Client: The target is a putative gamma-glutamylcyclotransferase from Hypocreomycetidae.

Target sequence: MSGDYTAFFYGTLMVPEVFFTVTLNTASPPKALSDLYAFCPAVLKDHARHRVVHEDYPGVIAEQGHSVLGVFATGLTEANLEKLDLFEGPEYQRQSVSVTVLDKNGKEVKEVKTNTYIFIDADLLEKREWDIEEFKSEKLSMWTRNEFVFEGCLVPANVKTNST

Starting minibinder: MSLIDRLLERIRGAESKEEIVDRTVEFVAENRISPIYLRAPASGPLRRFLRERLGASEEDRRRVKRRLAELLPKARSEEERDVIYYIAQVIN

A model of the two together, with the target as the first chain:
């Protein structure tokens, strides 16, 4: 389960139930398996996150002067990336980017190269930013049958710094 | 070929809106497709197909919603309920 791959997530995959459904085929894996992954807050600079027209999820594109707060994940296997690629589909391209890892207080710790999913067709993006709290409050229950577990994948509050 | 691509092949040739609904529900239940995967970005072609074929007009949406209302009390699994809700949300 653990591996040498990493990724930056900025959308619905920041929600643990979504991430683990894709990577482990269960929304609530046992701790022994979920602990193979580590997550910490990170910033992708000179990119912006927009809602995809008619959809619940966002796309990120290069956009000078904007930044995206998301999650830097470690411990991914090659098989996990293959499943993530299938989940995202052809609207995104997996690309190498640099992200700035943050500590639990939001201070910049280091810059790392990692994988992320860049949206291809900017014409399908709304001008407004996608909001994860709006997604959680208005859409998530339809994705998860009202079973919500908010442990393990966090955006800014309780994310541990990855110390691999 | 993905499960969603296979579903699209199953429903592309359907001759009625009710047949599209019925085949979609049957396929999702047979394959136990999670509501998360139905909403995945990769499933966008399915959502577009459903909007175009089932949700083009208010009359179409009403007709489909009546079929969904007939199916919902007969659902035998969580997957059947999930996909009925999904179709209703997509065409809304």
């Amino acid at each position: 389960m653990s591996g040498d791959y990493t990724a930056f997530f900025y959308g619905t995959l920041m929600v643990p139930e979504v991430f683990f459904t894709v990577t482990l085929n269960t929304a609530s894996p046992p701790k022994a398996l979920s602990d193979l992954y580590a997550f910490c807050p990170a910033v992708l600079k000179d990119h912006a996150r927009h809602r995809v027209v008619h959809e619940d999820y966002p796309g990120v594109i290069a956009e000078q002067g904007h930044s995206v707060l998301g999650v830097f994940a470690t411990g991914l296997t090659e098989a996990n990336l293959e499943k993530l690629d299938l989940f995202e589909g052809p609207e995104y391209q997996r690309q190498s980017v640099s992200v700035t890892v943050l500590d639990k207080n939001g201070k910049e710790v280091k810059e790392v190269k990692t994988n992320t999913y860049i949206f291809i067709d900017a014409d399908l993006l709304e001008k407004r930013e996608w909001d994860i709290e709006e997604f959680k409050s208005e859409k998530l229950s339809m994705w998860t049958r009202n079973e919500f577990v908010f442990e393990g994948c966090l955006v800014p509050a309780n994310v541990k710094t990855n110390s691999t | 070929m993905s499960l969603i691509d296979r579903l699209l092949e199953r429903i592309r040739g359907a001759e009625s809106k009710e047949e599209i609904v019925d085949r979609t529900v049957e396929f999702v239940a047979e394959n136990r497709i999670s509501p998360i995967y139905l909403r995945a970005p990769a499933s966008g072609p399915l959502r577009r197909f459903l909007r175009e074929r089932l949700g083009a007009s208010e009359e179409d949406r009403r007709r489909v919603k009546r079929r969904l209302a007939e199916l919902l009390p007969k659902a035998r699994s969580e997957e059947e309920r999930d996909v009925i809700y999904y179709i209703a949300q997509v065409i809304n």

Consultant: All structures and outcomes here are a structural model's predictions, plausible but unconfirmed by measurement.

Client: What does the first trial, p.Arg39Phe/p.Pro41Phe, do to the binder?

Consultant: It ranks lower than the start, which remains the working design. Originally, binder Arg39 rests against target Met142 and Trp143 and hydrogen-bonds to the methionine's backbone. Binder Pro41, in a loop, nestles among target Tyr57, Phe87, Glu88 and Tyr92. With both swaps the binder cannot be placed reliably, and this trial alone cannot say which is responsible.

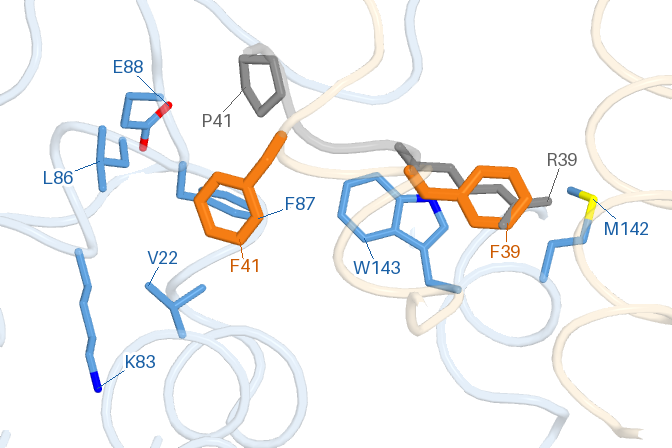
The p.Arg39Phe/p.Pro41Phe swaps are laid onto the earlier pose, with old side chains gray, new ones orange, and target residues including Phe87 and Trp143 blue. These views use one predicted model apiece and draw its polar contacts as dashes; the description keeps to bonds found in a majority of the models.

Client: And p.Tyr37Ser/p.Arg39Phe, both in helix 3?

Consultant: That ranks about the same and is not kept. Binder Tyr37 lies against target Thr21 and Phe87, whereas the small serine finds no lasting partner. Binder Phe39 still meets target Met142 and Trp143, and the pose shifts. The tyrosine ring appears dispensable here.

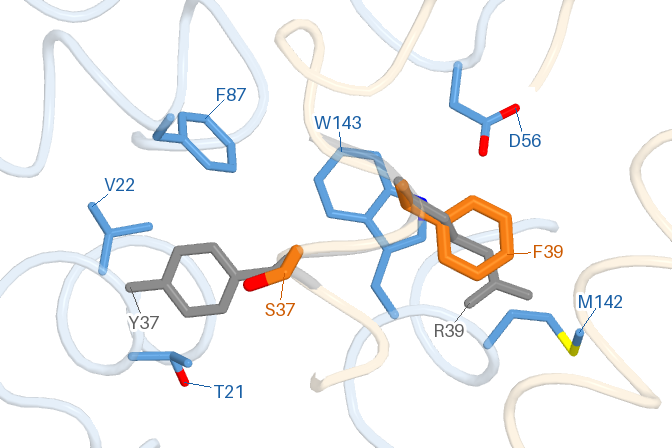
The p.Tyr37Ser/p.Arg39Phe swaps appear with target Thr21, Phe87, Met142 and Trp143.

Client: What about p.Arg39Phe alone?

Consultant: The ranking hardly moves, so the working design stays. Phenylalanine gives up arginine's hydrogen bond but still covers target Met142 and Trp143, suggesting that nonpolar contact is enough there. This also points to the replacement of binder Pro41 as the likely problem in the first trial.

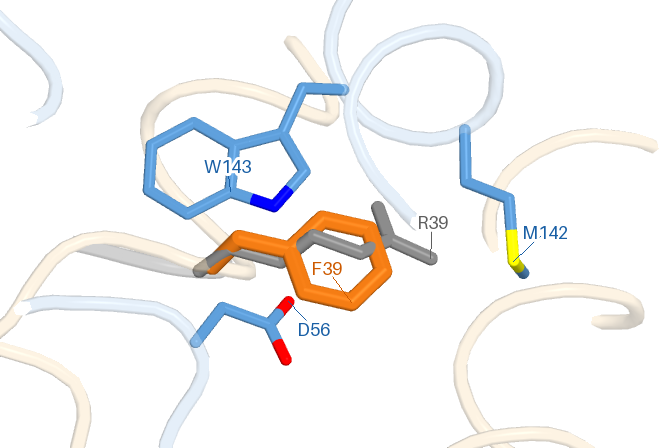
The p.Arg39Phe swap is shown beside target Asp56, Met142 and Trp143.

Client: How does p.Pro41Arg fare?

Consultant: It ranks far lower and is dropped. Proline's compact ring fits a largely aromatic patch formed by target Tyr57, Phe87, Glu88 and Tyr92, but with arginine no dependable arrangement emerges. A long, charged side chain probably suits that space poorly, and the loop may also miss proline's rigidity.

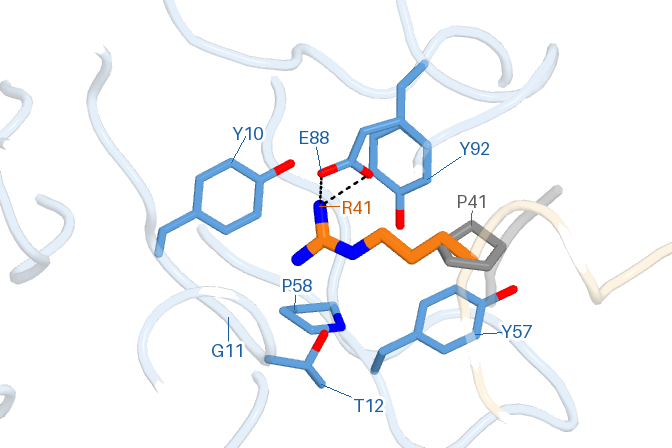
The p.Pro41Arg swap is drawn with target Tyr57, Glu88 and Tyr92.

Client: What comes of p.Tyr37Pro/p.Arg39Tyr/p.Leu71Ala?

Consultant: It is roughly level with the working design, and none of it carries forward. Binder Pro37 lacks tyrosine's contacts with target Thr21 and Phe87, while binder Tyr39 leans on target Met142 and Trp143 without the old hydrogen bond. Position 71, in binder helix 5, has no regular target contact in either form. The pose shifts, and binder Arg47 gains packing against target Glu55.

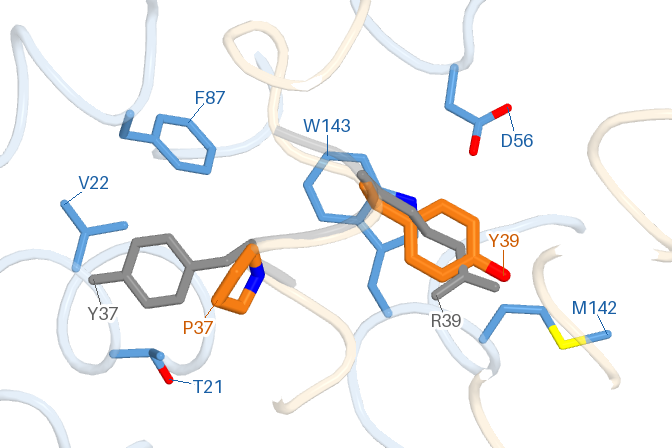
The p.Tyr37Pro/p.Arg39Tyr swaps are shown with target Thr21, Phe87, Met142 and Trp143.

Client: Does p.Gln89Leu, in helix 6, change anything?

Consultant: The rank is essentially unchanged, so glutamine stays. Both side chains touch target Met142, although the pose moves. Leucine is a natural partner for methionine, but the extra hydrophobicity brings no evident benefit at this position.

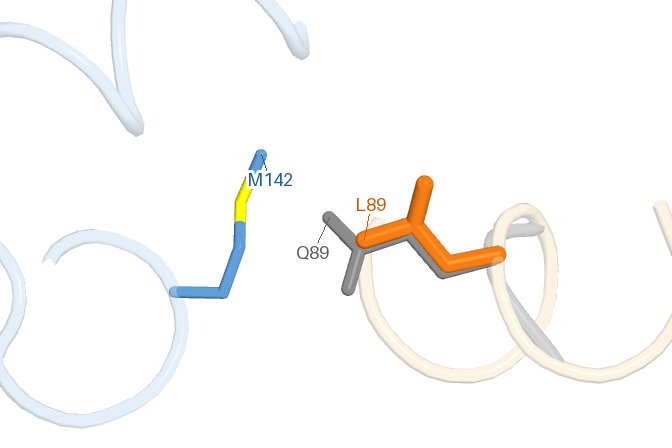
The p.Gln89Leu swap appears beside target Met142, with the old binder laid onto the new pose.

Client: What happens with p.Ile36Trp/p.Pro41Tyr?

Consultant: The pair ranks lower and is set aside. Binder Ile36, in helix 3, normally sits against target Val18, Thr21, Phe87 and Trp143, a mostly nonpolar surface. The variant adopts a different pose in which neither new ring keeps hold of the target, so the contacts of binder Pro41 vanish too. Excess bulk is a plausible cause at either site or both.

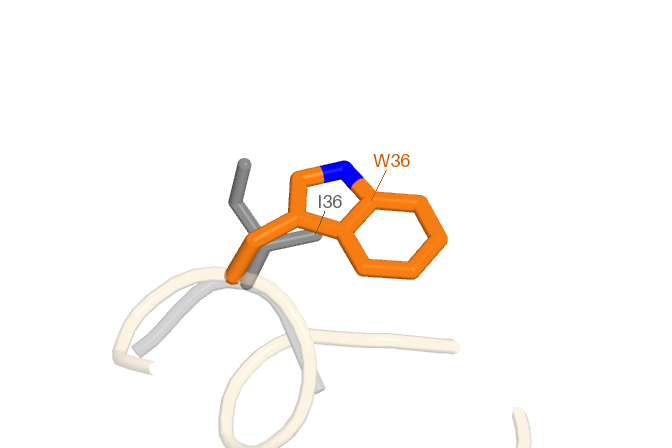
The p.Ile36Trp swap is shown with the old binder laid onto the new pose.

Client: And p.Ala40Thr/p.Arg51Glu?

Consultant: This one ranks far lower, and neither swap is kept. In the working design, the binder's loop residue Ala40 touches target Phe87. Binder Arg51, in helix 4, hydrogen-bonds to the backbone of target His54 and forms a salt bridge with target Glu55. The variant has no trustworthy placement. Setting one glutamate opposite another could cause repulsion, though the branched threonine might also disturb the loop.

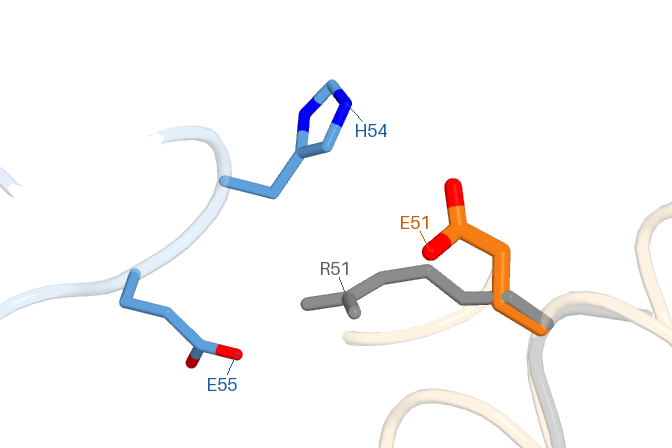
The p.Arg51Glu swap is laid onto the earlier pose beside target His54 and Glu55.

Client: Where does p.Gly13Asp land?

Consultant: At about the same rank, so it is not adopted. Neither residue engages the target from this binder loop. Elsewhere, binder Pro35 loses its contact with target Arg145 at no apparent cost.

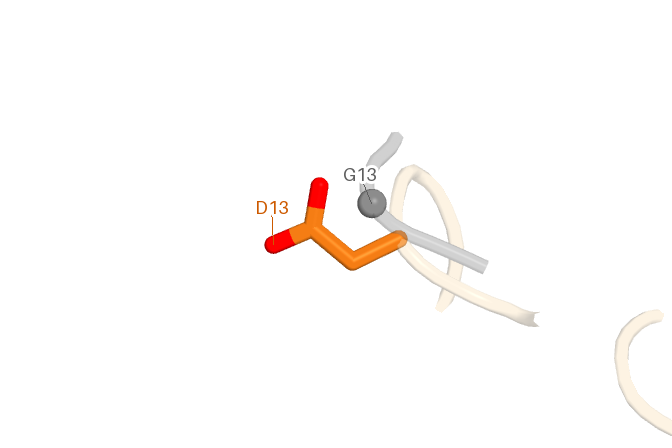
The p.Gly13Asp swap is shown in close-up.

Client: What of p.Arg39Lys/p.Pro41Arg/p.Asp82Glu?

Consultant: It ranks far lower, leaving the start as the working design. Binder Asp82, in helix 6, ordinarily makes a salt bridge with target Arg145. The variant's pose is too uncertain to trace that link or the contacts of binder positions 39 and 41. Two of the swaps preserve charge, and p.Pro41Arg causes a large fall by itself, so it could explain the whole result.

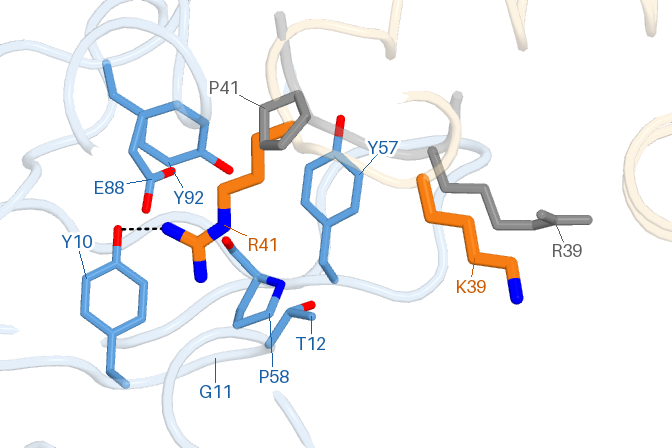
The p.Arg39Lys/p.Pro41Arg swaps appear with target Tyr57, Glu88 and Tyr92.

Client: How about p.Leu72Ser, in helix 5?

Consultant: It ranks higher and becomes the working design. Neither leucine nor the smaller, polar serine is in sustained contact with the target. The pose shifts, and binder Arg51 even loses its salt bridge with target Glu55. The contacts do not explain this gain.

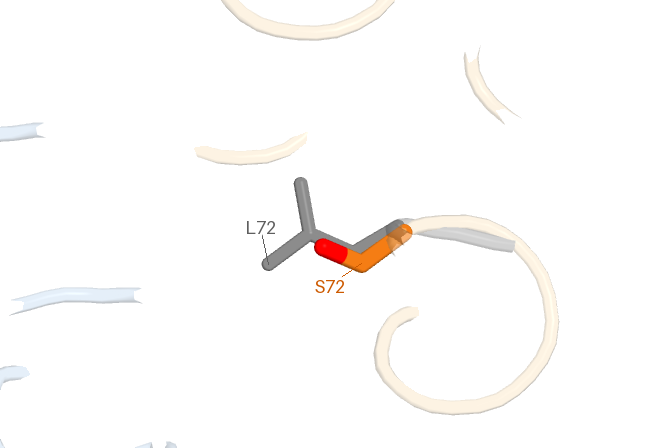
The p.Leu72Ser swap is drawn with the old binder laid onto the new pose.

Client: On that background, what does p.Ala40Phe do?

Consultant: It ranks about level, so alanine stays. Both residues touch target Phe87, but the pose adjusts with the larger ring. Binder Pro41, Pro45 and Arg48 gain contacts with target Trp143, Glu91 and Leu124, respectively. Meanwhile binder Pro35 parts from target Trp143 and Arg145, and binder Ile36 from target Val18. The gains and losses may cancel.

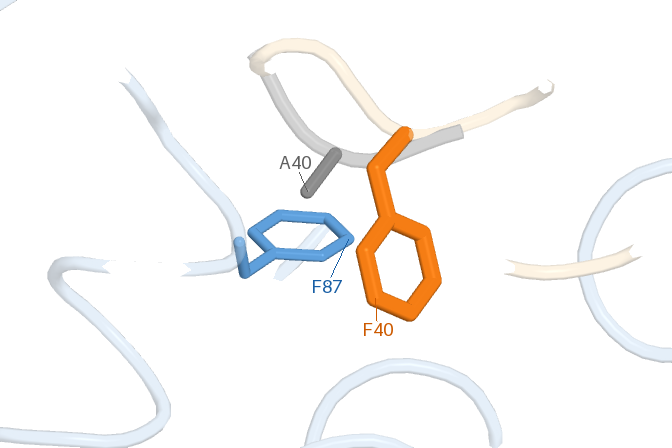
The p.Ala40Phe swap is shown next to target Phe87.

Client: And p.Pro41Lys?

Consultant: Lysine ranks far lower and is rejected. Where proline fits among target Tyr57, Phe87, Glu88 and Tyr92, lysine yields no credible docking. This echoes arginine: even with target Glu88 nearby, a flexible, positive side chain seems unable to stand in for proline's shape and backbone constraint.

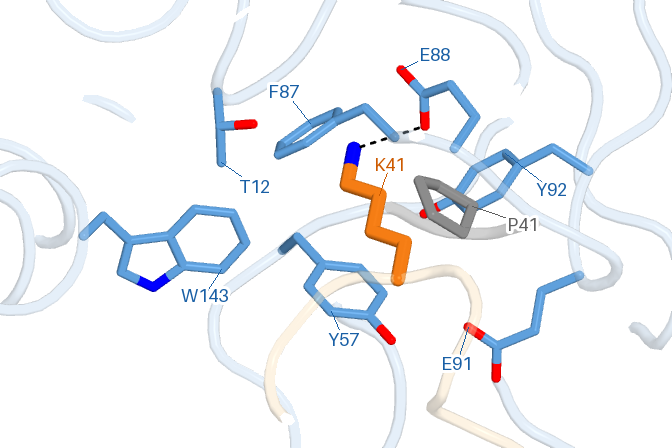
The p.Pro41Lys swap appears with target Tyr57, Phe87, Glu88 and Tyr92.

Client: What is the result for p.Arg39Tyr/p.Gly44Ser?

Consultant: Together they rank higher, and both join the working design. Binder Tyr39 preserves the packing against target Met142 and Trp143 while surrendering arginine's hydrogen bond. In binder helix 4, Gly44 has no consistent partner, but Ser44 hydrogen-bonds to target Glu91, a pairing that suits a hydroxyl and a carboxylate. That bond is an appealing explanation, though neither swap is tested alone.

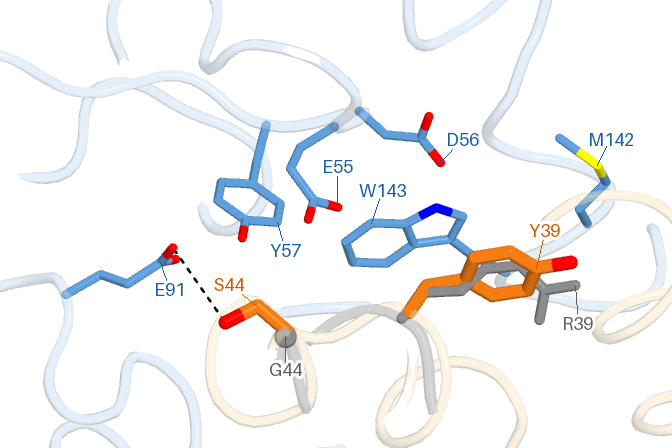
The p.Arg39Tyr/p.Gly44Ser swaps are drawn with target Glu91, Met142 and Trp143.

Client: How does p.Tyr37Leu/p.Ala40Gly/p.Asn92Asp compare?

Consultant: It is close to a tie and is not carried forward. Binder Tyr37 by now hydrogen-bonds to the backbone of target Thr21, besides touching it and target Phe87, and leucine keeps none of this. Binder Gly40 only grazes target Tyr57, Phe87 and Trp143, and binder Ala42 loses its backbone hydrogen bond to target Glu88. The binder's terminal position 92 stays unengaged. These losses seem tolerable, at least in this combination.

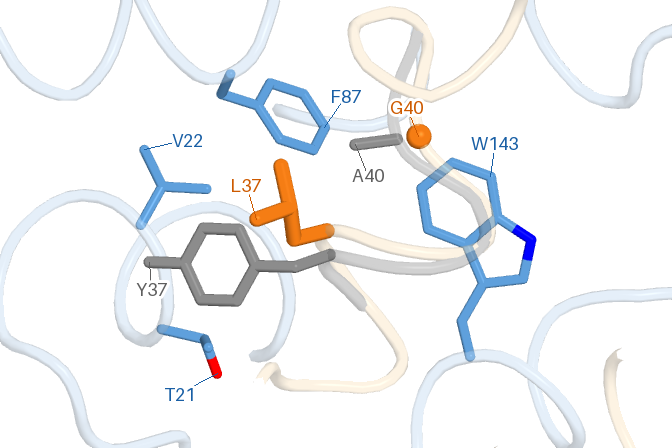
The p.Tyr37Leu/p.Ala40Gly swaps appear with target Thr21, Phe87 and Trp143.

Client: What about p.Ser34Asn/p.Arg66Glu/p.Tyr85Leu?

Consultant: This trial ranks higher, and all three swaps enter the working design. In a binder loop, Ser34 brushes target Thr21, and asparagine brushes target Trp143 as well. Binder position 66, in helix 5, has no stable target contact either way. In binder helix 6, Leu85 takes over tyrosine's contact with target Met142, a reasonable nonpolar match. Binder Arg51 also regains its salt bridge with target Glu55. No single swap can be given the credit.

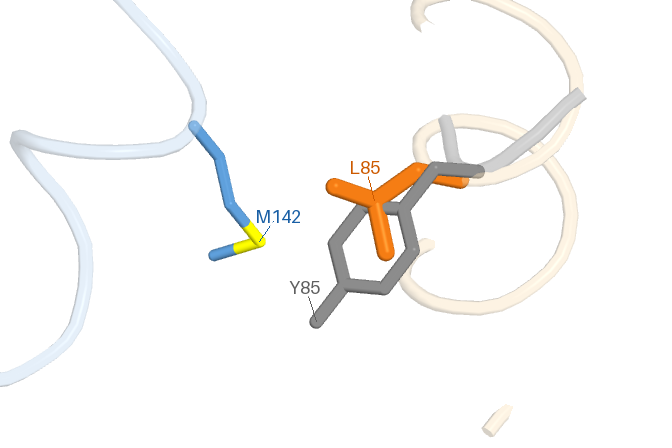
The p.Tyr85Leu swap is shown beside target Met142.

Client: And p.Ile36Met/p.Arg47Ile?

Consultant: That ranks far lower, so the working design stands. Binder Met36 retains isoleucine's contacts with target Val18, Thr21, Phe87 and Trp143, including a backbone hydrogen bond to the tryptophan. Binder Arg47, in helix 4, forms a salt bridge with target Glu55 and a hydrogen bond with target Tyr57, whereas isoleucine scarcely reaches the glutamate.

Binder Arg48 gains a salt bridge with target Glu91, but binder Pro35 and Glu78 lose packing against target Trp143 and Arg145, respectively, and binder Tyr37 loses its bond to target Thr21. The missing polar links of binder Arg47 look the likeliest cause, although the swaps are not separated.

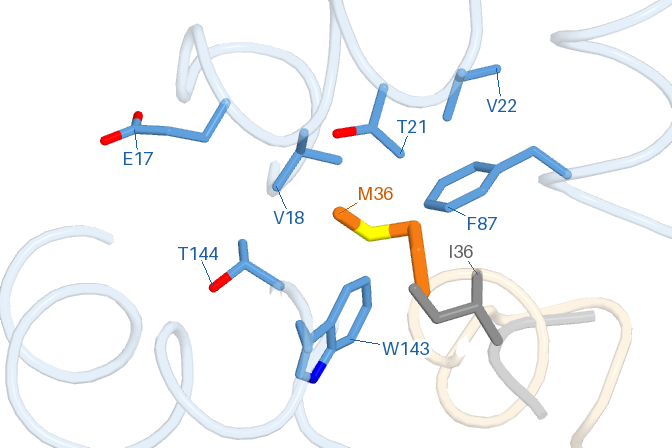
The p.Ile36Met swap is drawn with target Val18, Thr21, Phe87 and Trp143.

Client: Which design comes out best overall?

Consultant: The one carrying p.Ser34Asn/p.Arg39Tyr/p.Gly44Ser/p.Arg66Glu/p.Leu72Ser/p.Tyr85Leu. It ranks far higher than the start, and its interface is predicted with confidence.

Final sequence: MSLIDRLLERIRGAESKEEIVDRTVEFVAENRINPIYLYAPASSPLRRFLRERLGASEEDRRRVKERLAELSPKARSEEERDVILYIAQVIN

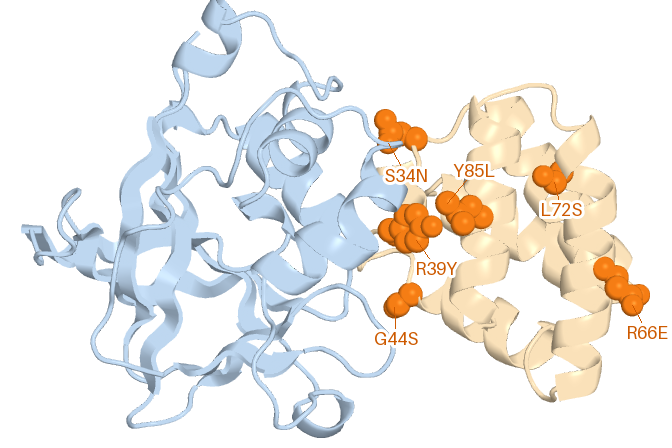
The whole final complex shows the target in pale blue and the binder in pale orange, with side chains that differ from the start as orange spheres.

Client: So what does this target want from a binder?

Consultant: The predictions favor compact nonpolar residues at the centre: binder Pro41 among target Tyr57, Phe87, Glu88 and Tyr92, and binder Ile36 against target Val18, Thr21, Phe87 and Trp143. Beside them, binder Ala42 pairs its backbone with that of target Phe87 and Glu88. Target Met142 is covered by binder Tyr39, Leu85 and Gln89, positions that each accept more than one sizeable side chain.

Around that centre they favor complementary polar groups: positive binder Arg47 and Arg51 facing target Glu55, the hydroxyl of binder Ser44 facing target Glu91, and acidic binder Glu78 and Asp82 facing target Arg145. Support for these comes from contacts and combined swaps, so their individual worth is uncertain. Binder positions 37 and 40 tolerate several replacements.

The predictions argue most clearly against replacing binder Pro41, since every variant that does so ranks lower, and far lower with arginine or lysine. On the weaker evidence of paired swaps, they also discourage giving the binder tryptophan at 36, threonine at 40, a nonpolar residue at 47 or an acid at 51.